The target is a bacterial transposon-transfer assisting protein.

Target sequence: MMNFTQDERNMMMLYSPGTRSGLCEALTLMKEQLSEDESELFALADSVLRKVSAMDDAAFEKLNLYPD

Starting antibody Fv, numbered sequentially along each chain: VH: QVQLVQSGAEVKKPGSSVKVSCKASGGSFRRYFISWVRQAPGQGLEWMGGIPTLLGIANYAQKFQGRVTITADESTSTAYMELSSLRSEDTAVYYCARIYFPSDTLGFDYWGRGTLVTVSS VL: DIQMTQSPSTLSASVGDRVTITCRASEGIGNYLAWYQQKPGKAPKLLIYKASSLESGVPSRFSGSRSGTEFTLTISSLQPDDFATYYCQQISGPPSTFGGGTKVEIK

The two are predicted to dock like this:
């Protein structure tokens, strides 16, 4: 069972283009763009990327259709 | 103090394009999610699309897909919305608004004053 | 797309009245709902975020609540400054959508 923290859900709600692969690409780019002093935001993006990468597209689409 | 300053009013002919700017000041632009919202005279608010400024990858409402382009320029702290193939029904006030992330406030807490775009022949 | 059905479209009230405005989402959006106030010629102003959290500087007579996919904005005792149009907005994911608005007019 994949659980997301509130900050992780907020990140997905703001940065997701609506597909799993698109979100993975966006979070990868975000990690590349963050500066050294943004380590907390980097860790948040890394955590979301790890969780989203571990699910398939169908599971991701169910997550998008039935938010908490 | 956070401000979003929009470009001035425009009068356009059908079939042309308009590009509206939204310059941010008083905050960290790279942390903004900028949305564009329009309001036709006497009508409600309509979300057009938005862009997380750090990434520069925009999302659009289906109605505007293919006609709208939203971009962000971090070096000037400015977001842009370009609407092409203009029609008379595109006459509206166009607002930019922001959400700051990370933040507990998940809502558009700062808005530009709006840019009137009039499309007439 | 998630549709936001807002009611009523127009509401007549007097100073001191309790005013209730409702939005219903066509599918689950959690608490990712905001309420805005708009006066003629002005940009919208954020009142409530996350369904029930009051924005800084907004009077405590404003409150928001959620029951499932139904969301309510309440003004406990209407003041002269509160005659305006109110909008809900879901921000649970793209595309974001607004309700149709509720104009609160003086009776």
């Amino acid at each position: 069972m994949m659980n997301f923290t509130q900050d992780e859900r907020n990140m997905m709600m703001l940065y997701s283009p609506g597909t799993r692969s698109g979100l993975c690409e966006a979070l990868t780019l975000m990690k590349e763009q963050l500066s050294e002093d943004e380590s907390e935001l980097f860790a948040l993006a890394d955590s979301v990327l790890r969780k989203v990468s571990a699910m398939d597209d169908a599971a991701f689409e169910k997550l998008n259709l039935y938010p908490d | 103090q956070v401000q979003l300053v929009q470009s001035g009013a425009e009068v356009k002919k059908p079939g042309s394009s308009v590009k509206v700017s939204c310059k941010a000041s008083g905050g960290s632009f790279r942390r903004y999610f900028i949305s564009w919202v329009r309001q036709a005279p006497g009508q409600g608010l309509e979300w057009m699309g938005g862009i997380p400024t750090l990434l520069g990858i925009a999302n659009y409402a289906q109605k505007f897909q293919g006609r709208v382009t939203i971009t962000a320029d971090e070096s000037t702290s400015t977001a842009y919305m370009e609407l092409s193939s203009l029609r008379s029904e595109d006459t509206a006030v166009y607002y930019c608004a922001r959400i700051y992330f990370p933040s507990d406030t998940l809502g558009f807490d700062y808005w530009g004053r709006g840019t009137l775009v009039t499309v007439s022949s | 797309d998630i549709q936001m059905t807002q009611s009523p479209s127009t509401l007549s009230a007097s100073v001191g009245d309790r005013v209730t405005i409702t939005c219903r989402a066509s599918e689950g959006i959690g608490n990712y709902l905001a309420w805005y106030q708009q006066k003629p010629g002005k940009a919208p102003k954020l009142l409530i975020y996350k369904a029930s959290s009051l924005e800084s500087g907004v009077p405590s007579r404003f409150s928001g609540s959620r029951s499932g996919t139904e969301f309510t904005l309440t003004i406990s005792s209407l003041q002269p400054d509160d005659f305006a149009t109110y909008y809900c907005q879901q921000i649970s994911g793209p595309p974001s959508t607004f309700g149709g608005g509720t104009k609160v007019e003086i009776k």

All structures and changes in binding described here came from computation, not from measurement.

The first design combined VH L106V with VL Y32V, and it was predicted to be beneficial. VL Y32 had hydrogen bonded to target Q6 and N10 and rested against M13. Valine gave these up and packed against target Y66 instead. The shorter VH V106 only grazed target N10, where leucine had packed, while VH P102 gained contact with target L41. Smaller side chains may have let the loops settle differently, though the contacts offered no clear reason for the gain. This design became the baseline.

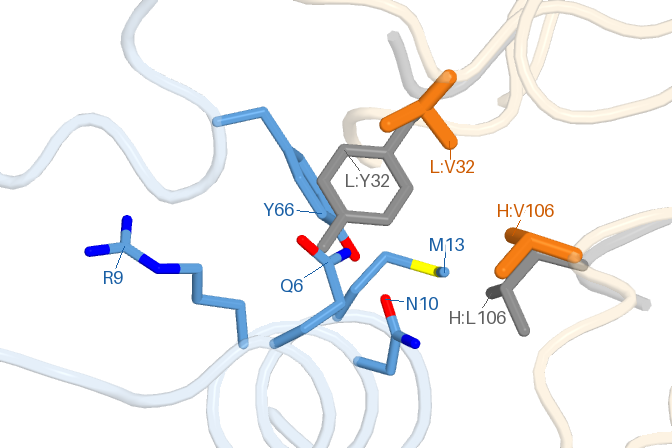
VL Y32V and VH L106V, with old side chains in gray, new ones in orange, and target Q6, R9, N10, M13 and Y66 in blue. The close-ups each come from a single predicted structure, whose polar contacts are dashed; the description keeps to bonds found in a majority of the models.

VH R30N/N59S/P102L was expected to hurt considerably. VH R30 had formed a salt bridge with target E38 and a hydrogen bond to the Q33 backbone, whereas the shorter, uncharged asparagine managed only a hydrogen bond to E38. VH S59 lost the bond that asparagine had made to the target S16 backbone, and VH L102 lay against target D7 instead of L41. The lost polar contacts were a plausible cause, but the three effects could not be separated.

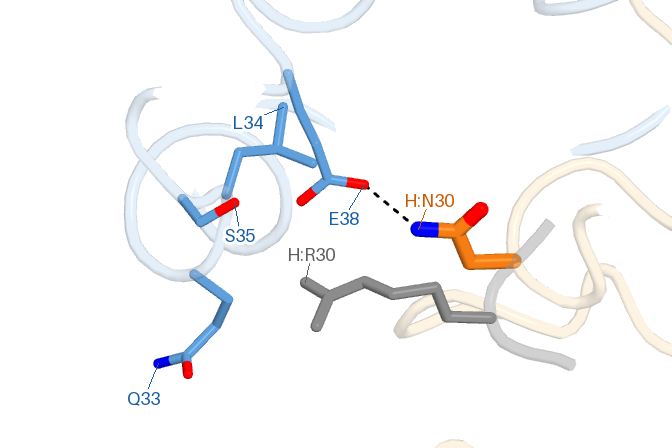
VH R30N beside target Q33, L34, S35 and E38.

With VH F33V/P52M and VL I91V, the antibody was expected to be a weaker binder. VH F33 had covered target L14, but valine left that residue and merely brushed Y15. VL V91 no longer reached target M13, while VH M52 packed against target Y15 as proline had. Shrinking two hydrophobic side chains probably cost more than a few new contacts elsewhere returned.

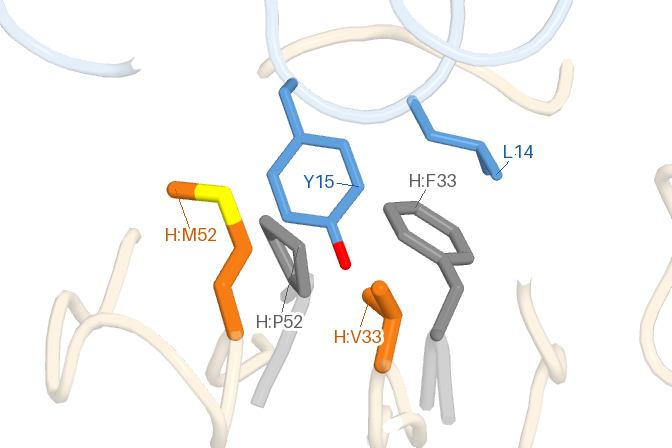
VH P52M and F33V with target L14 and Y15.

VH F101H/P102E was predicted to be strongly deleterious. VH F101, in CDR-H3, had nestled among target N10, M11, L14, Y15, L41 and L44, a largely hydrophobic pocket formed by helices. The smaller, more polar histidine kept M11, L14 and Y15 but lost the rest. Next door, glutamate put a charge where proline had packed on target L41, and it hardly reached that leucine. Both substitutions seemed poorly matched to a greasy surface.

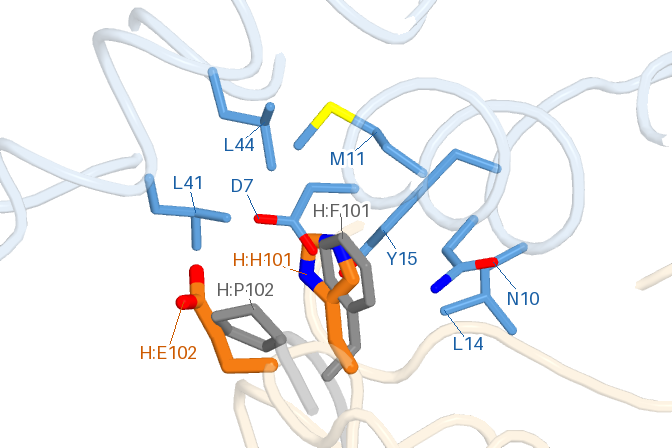
VH F101H and P102E with target D7, N10, M11, L14, Y15, L41 and L44.

The combination of VH L54N and VL S92T was predicted to be neutral, so the baseline stayed. VH L54 had only skimmed target M30, Q33 and L34. Asparagine hydrogen bonded to target Y15 and packed against Y15 and M30, and VL T92 met target Y66 just as serine had. These gains may have been offset elsewhere, since VH R31 lost its salt bridge to target E38 and VH I99 lost contact with target L14.

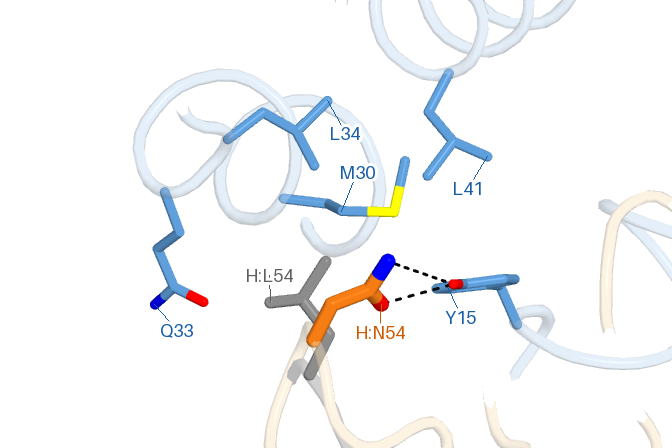
VH L54N among target Y15, M30, Q33, L34 and L41.

Pairing VH I99N with VL I91F was expected to give a much weaker binder. Both positions kept their partners, target L14 for VH N99 and target M13 for VL F91, although VH P102 slipped off target L41. The contacts alone did not explain so large a drop. An amide pressed against leucine may have lost water without finding a hydrogen bond in return, or the phenyl ring may have been too bulky for its site.

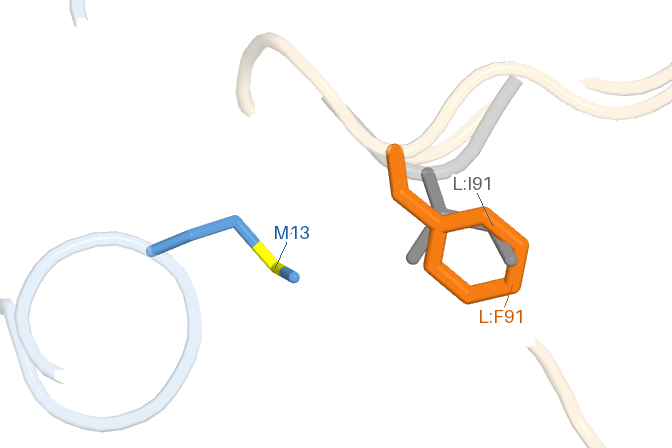
VL I91F next to target M13.

VH L54F/S103Y together with VL G30K was predicted to be highly deleterious. VH F54 packed on target M30, Q33 and L34, which leucine had only skimmed, and its backbone hydrogen bonded to Y15. VL K30 reached target Y66 more fully than glycine, while VH Y103 added bulk but only grazed target D7 and N10. Meanwhile, VH L55 lost target Y15 and A26, and VH R30 lost its bond to the target Q33 backbone. The larger side chains appeared to gain contacts at their neighbors' expense.

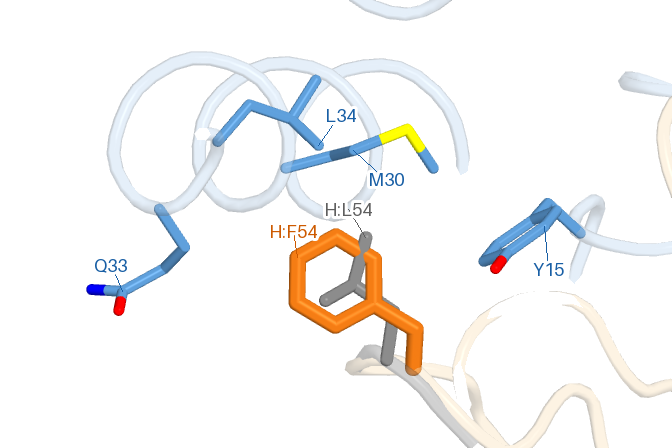
VH L54F with target Y15, M30, Q33 and L34.

VH L54Y/P102M was expected to neither help nor hurt, and it was not adopted. VH Y54 packed against target M30 and L34 and made a backbone hydrogen bond to Y15. VH M102 exchanged proline's contact with target L41 for E40 and L44, and VH R31 gained a salt bridge to E40. VH R30 and L55 again lost their contacts with target Q33 and Y15, respectively. A ring could evidently be accommodated at VH 54, so neither its size nor these shared losses accounted for the previous design's drop.

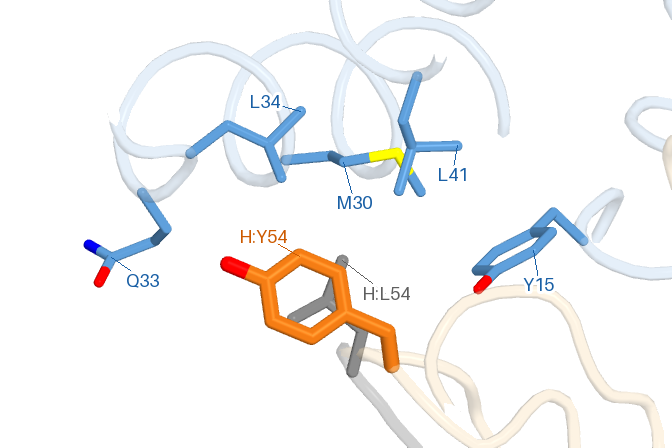
VH L54Y with target Y15, M30, Q33, L34 and L41.

VH P52I with VL P94H was expected to help. VL P94 had made no lasting contact, but histidine hydrogen bonded to the backbone of target S16 and packed against P17. Loops often leave backbone groups exposed, and a histidine ring can bond to one while lying against a neighboring residue. VH I52 kept proline's contact with target Y15. VH F33 now reached Y15 as well, and VH D104 gained a hydrogen bond to target N10, although VL I91 lost target M13. Both substitutions were carried into the new baseline.

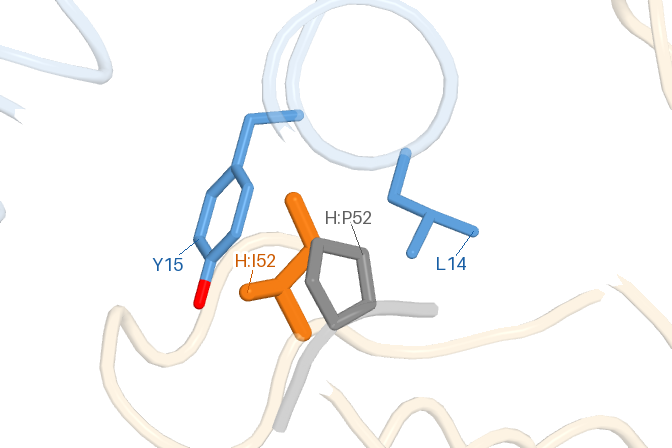
VH P52I beside target L14 and Y15.

The next design, VH T53V with VL G30P/P95S, was predicted to be beneficial. None of these positions made a steady contact with the target before or after, so any effect was presumably indirect. The VL G93 backbone gained a hydrogen bond to the target M13 backbone, and VH V106 packed onto target L14. Adding a proline to CDR-L1 and removing one from CDR-L3 may have changed the shapes those loops preferred. All three substitutions joined the baseline.

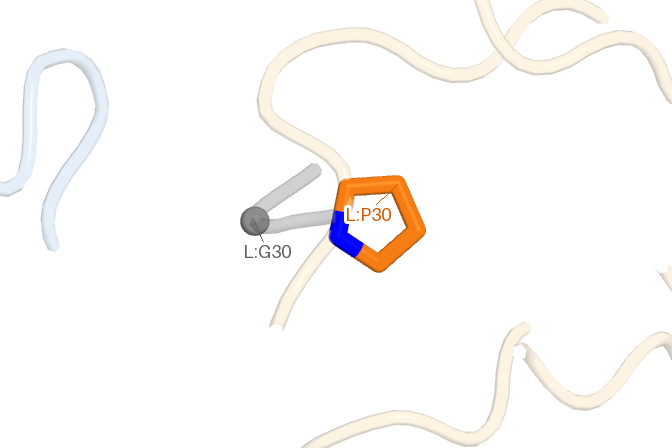
VL G30P, with no target residue near enough to be drawn.

VH I99V/V106L was predicted to be neutral and left the baseline unchanged. VH V99 still packed on target L14, and the restored VH L106 kept valine's contacts with target N10 and L14 while adding M13. Both positions seemed to tolerate modest exchanges among branched hydrophobic residues, unless one substitution was compensating for the other.

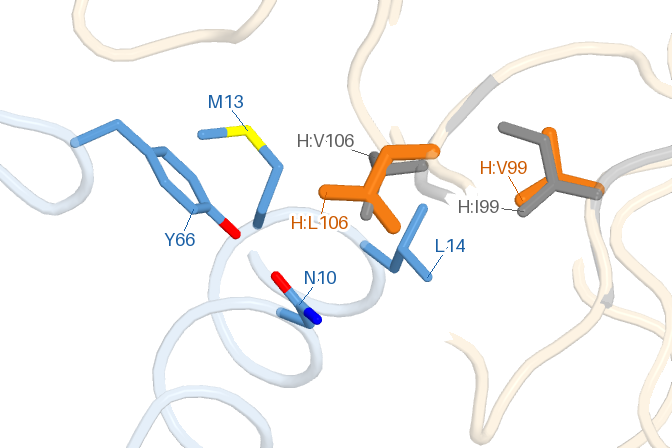
VH V106L and I99V near target N10, M13, L14 and Y66.

A far weaker binder was expected from VH I52T/S103I/D104N. VH T52 still met target Y15, though with less hydrophobic surface, and VH F33 lost its contact there. VH N104 gave up aspartate's hydrogen bond to target N10, and the bond from VL K50 to N10 also disappeared. VH I103, where serine had been only marginally in contact, made a new backbone bond to N10. That apparently did not make up for the disruption around target N10 and Y15.

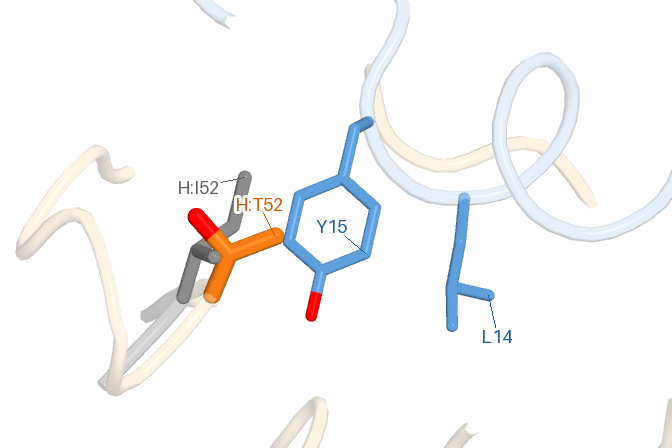
VH I52T beside target L14 and Y15.

VH R31D/F101L was expected to hurt badly. VH R31 had packed along target E38 and L41 and formed a salt bridge with E38. Aspartate instead placed a negative charge near that glutamate, where repulsion was likely. VH L101 was hydrophobic but retained only target L14 and Y15 from the pocket that phenylalanine had filled. VH F33 also lost its hold on those same residues. Either the charge reversal or the underfilled pocket could have been costly.

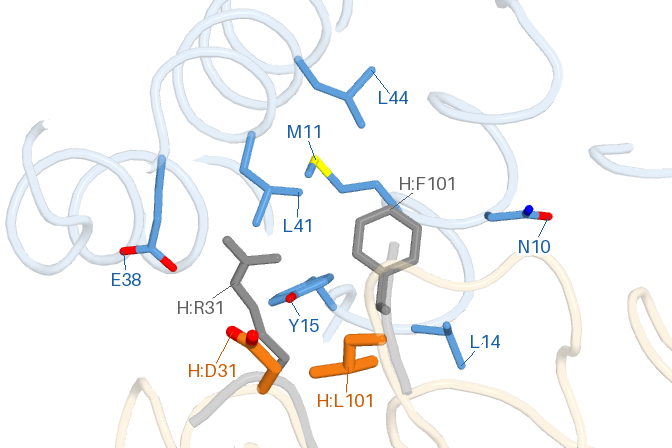
VH F101L and R31D with target N10, M11, L14, Y15, E38, L41 and L44.

For VH F101N/S103R, the predicted effect was strongly deleterious. Small, polar VH N101 made only glancing contact with target L14, Y15 and L41, leaving the pocket largely empty. VH R103 came near the acidic target residues D7 and E40 but formed no salt bridge, so proximity to opposite charges seemed to offer little compensation for the missing ring.

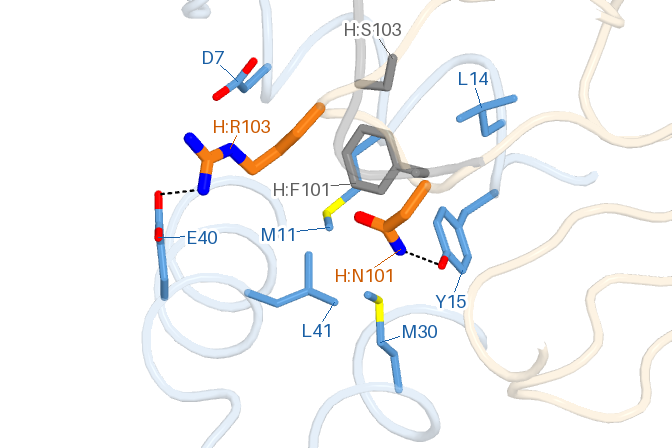
VH F101N and S103R with target D7, M11, L14, Y15, M30, E40 and L41.

VH F33L combined with VL H94L was predicted to be deleterious. VH L33 held on to target L14 but lost Y15, whereas phenylalanine had spanned both. VL H94 had been hydrogen bonding to the backbone of target S16 and P17 and packing on P17. Leucine, whose side chain cannot hydrogen bond, made no lasting contact with that loop. Each ring appeared to have supplied something that an aliphatic chain could not.

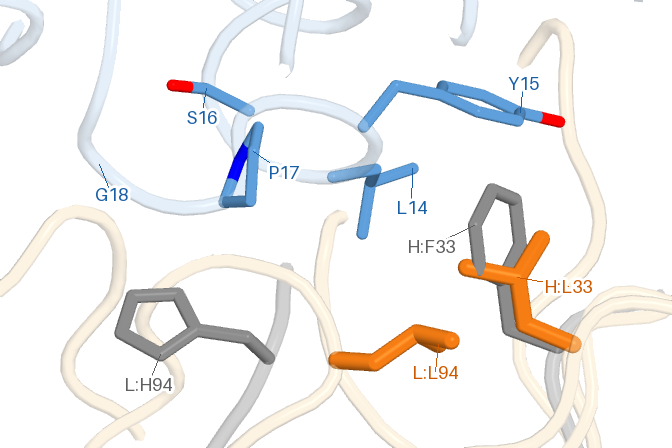
VH F33L and VL H94L with target L14, Y15, S16, P17 and G18.

VH F33A/F101Y was expected to be a much weaker binder. VH Y101 preserved all of phenylalanine's pocket contacts and added a hydrogen bond to the target D7 backbone. VH A33, however, lost target Y15 and scarcely reached L14, and VH V106 lost L14 too. The contacts pointed toward the missing ring at VH 33, although a penalty for burying the tyrosine hydroxyl could not be excluded.

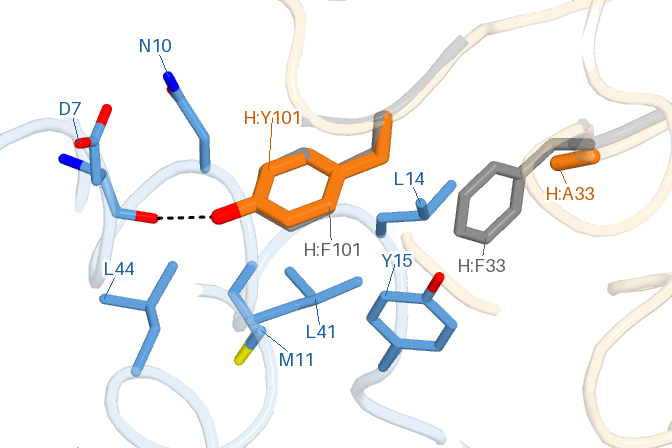
VH F101Y and F33A with target D7, N10, M11, L14, Y15, L41 and L44.

VH I52W/V106Y with VL G93Q was predicted to be markedly deleterious. VH W52 still packed on target Y15, and VH Y106 traded target N10 for Y15 while keeping L14. VL Q93 retained glycine's backbone bond to target M13 and added contacts from L14 through P17. Yet the antibody shifted on the target, and VH R30, R31 and F33 lost contacts with target Q33, L41 and L14, respectively. Three larger side chains converging on Y15 probably crowded the interface.

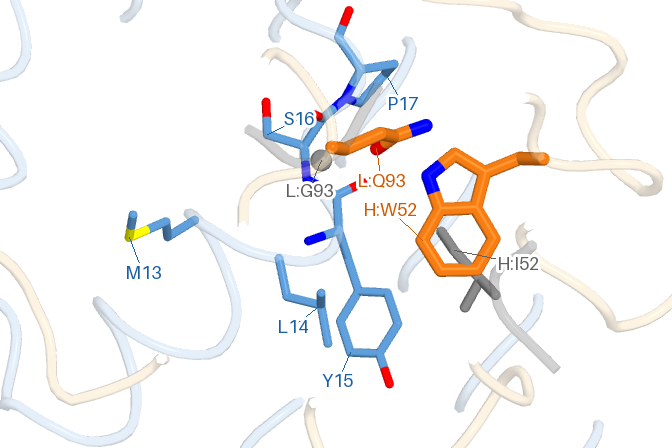
VL G93Q and VH I52W with target M13, L14, Y15, S16 and P17.

VH R31I/F33Y with VL H94T was expected to hurt substantially. VH I31 kept contact with target L41 but could not replace arginine's salt bridge to E38. VL T94 packed on target P17 without histidine's backbone hydrogen bonds. VH Y33, despite differing from phenylalanine by just a hydroxyl, lost steady contact with target L14 and Y15, perhaps because the polar tip did not fit there. The baseline remained in place.

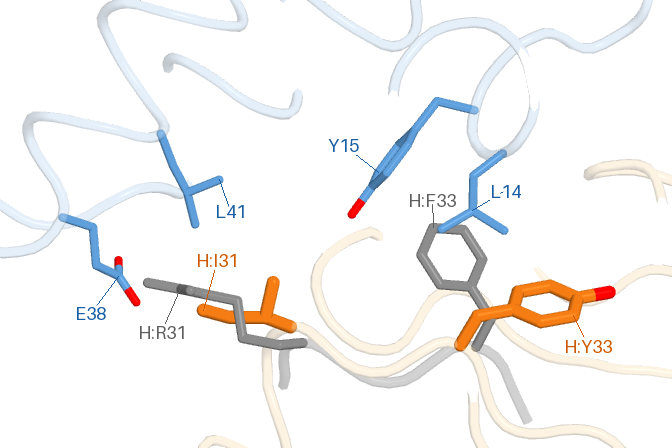
VH R31I and F33Y with target L14, Y15, E38 and L41.

The best design overall carried VH P52I/T53V/L106V and VL G30P/Y32V/P94H/P95S. It was expected to be a much stronger binder than the starting antibody, and its interface was modelled with confidence.

Final sequence: VH: QVQLVQSGAEVKKPGSSVKVSCKASGGSFRRYFISWVRQAPGQGLEWMGGIIVLLGIANYAQKFQGRVTITADESTSTAYMELSSLRSEDTAVYYCARIYFPSDTVGFDYWGRGTLVTVSS VL: DIQMTQSPSTLSASVGDRVTITCRASEGIPNVLAWYQQKPGKAPKLLIYKASSLESGVPSRFSGSRSGTEFTLTISSLQPDDFATYYCQQISGHSSTFGGGTKVEIK

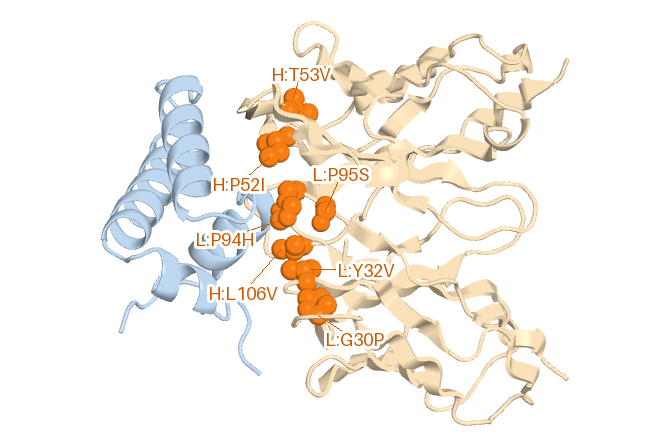
The final complex, with the target in pale blue, the antibody in pale orange and the substituted side chains as orange spheres.

Because substitutions were always made together, the preferences at individual positions are inferences. The predictions favor a hydrophobic center built around target L14 and Y15, with phenylalanine at VH 101 filling the pocket they share with M11, L41 and L44, and phenylalanine at VH 33 spanning both. Every design that replaced either ring fared worse. Medium-sized hydrophobic residues suit the surrounding positions: isoleucine at VH 52, leucine at VH 55, isoleucine or valine at VH 99, valine or leucine at VH 106, and valine at VL 32 against target M13 and Y66. VH 54 appears more permissive.

Around that center, the predictions favor arginines at VH 30 and 31 facing target E38, hydrogen bonds from VH D104 and VL K50 to target N10, and histidine at VL 94 against the target S16 and P17 backbone. VL G93 adds a backbone bond to target M13, which appeared after changes at positions that made no steady contact themselves. They disfavor a negative charge beside target E38, small or polar replacements in the hydrophobic center, larger residues at VH 103, and added bulk around target Y15 that wins new contacts by displacing the existing ones.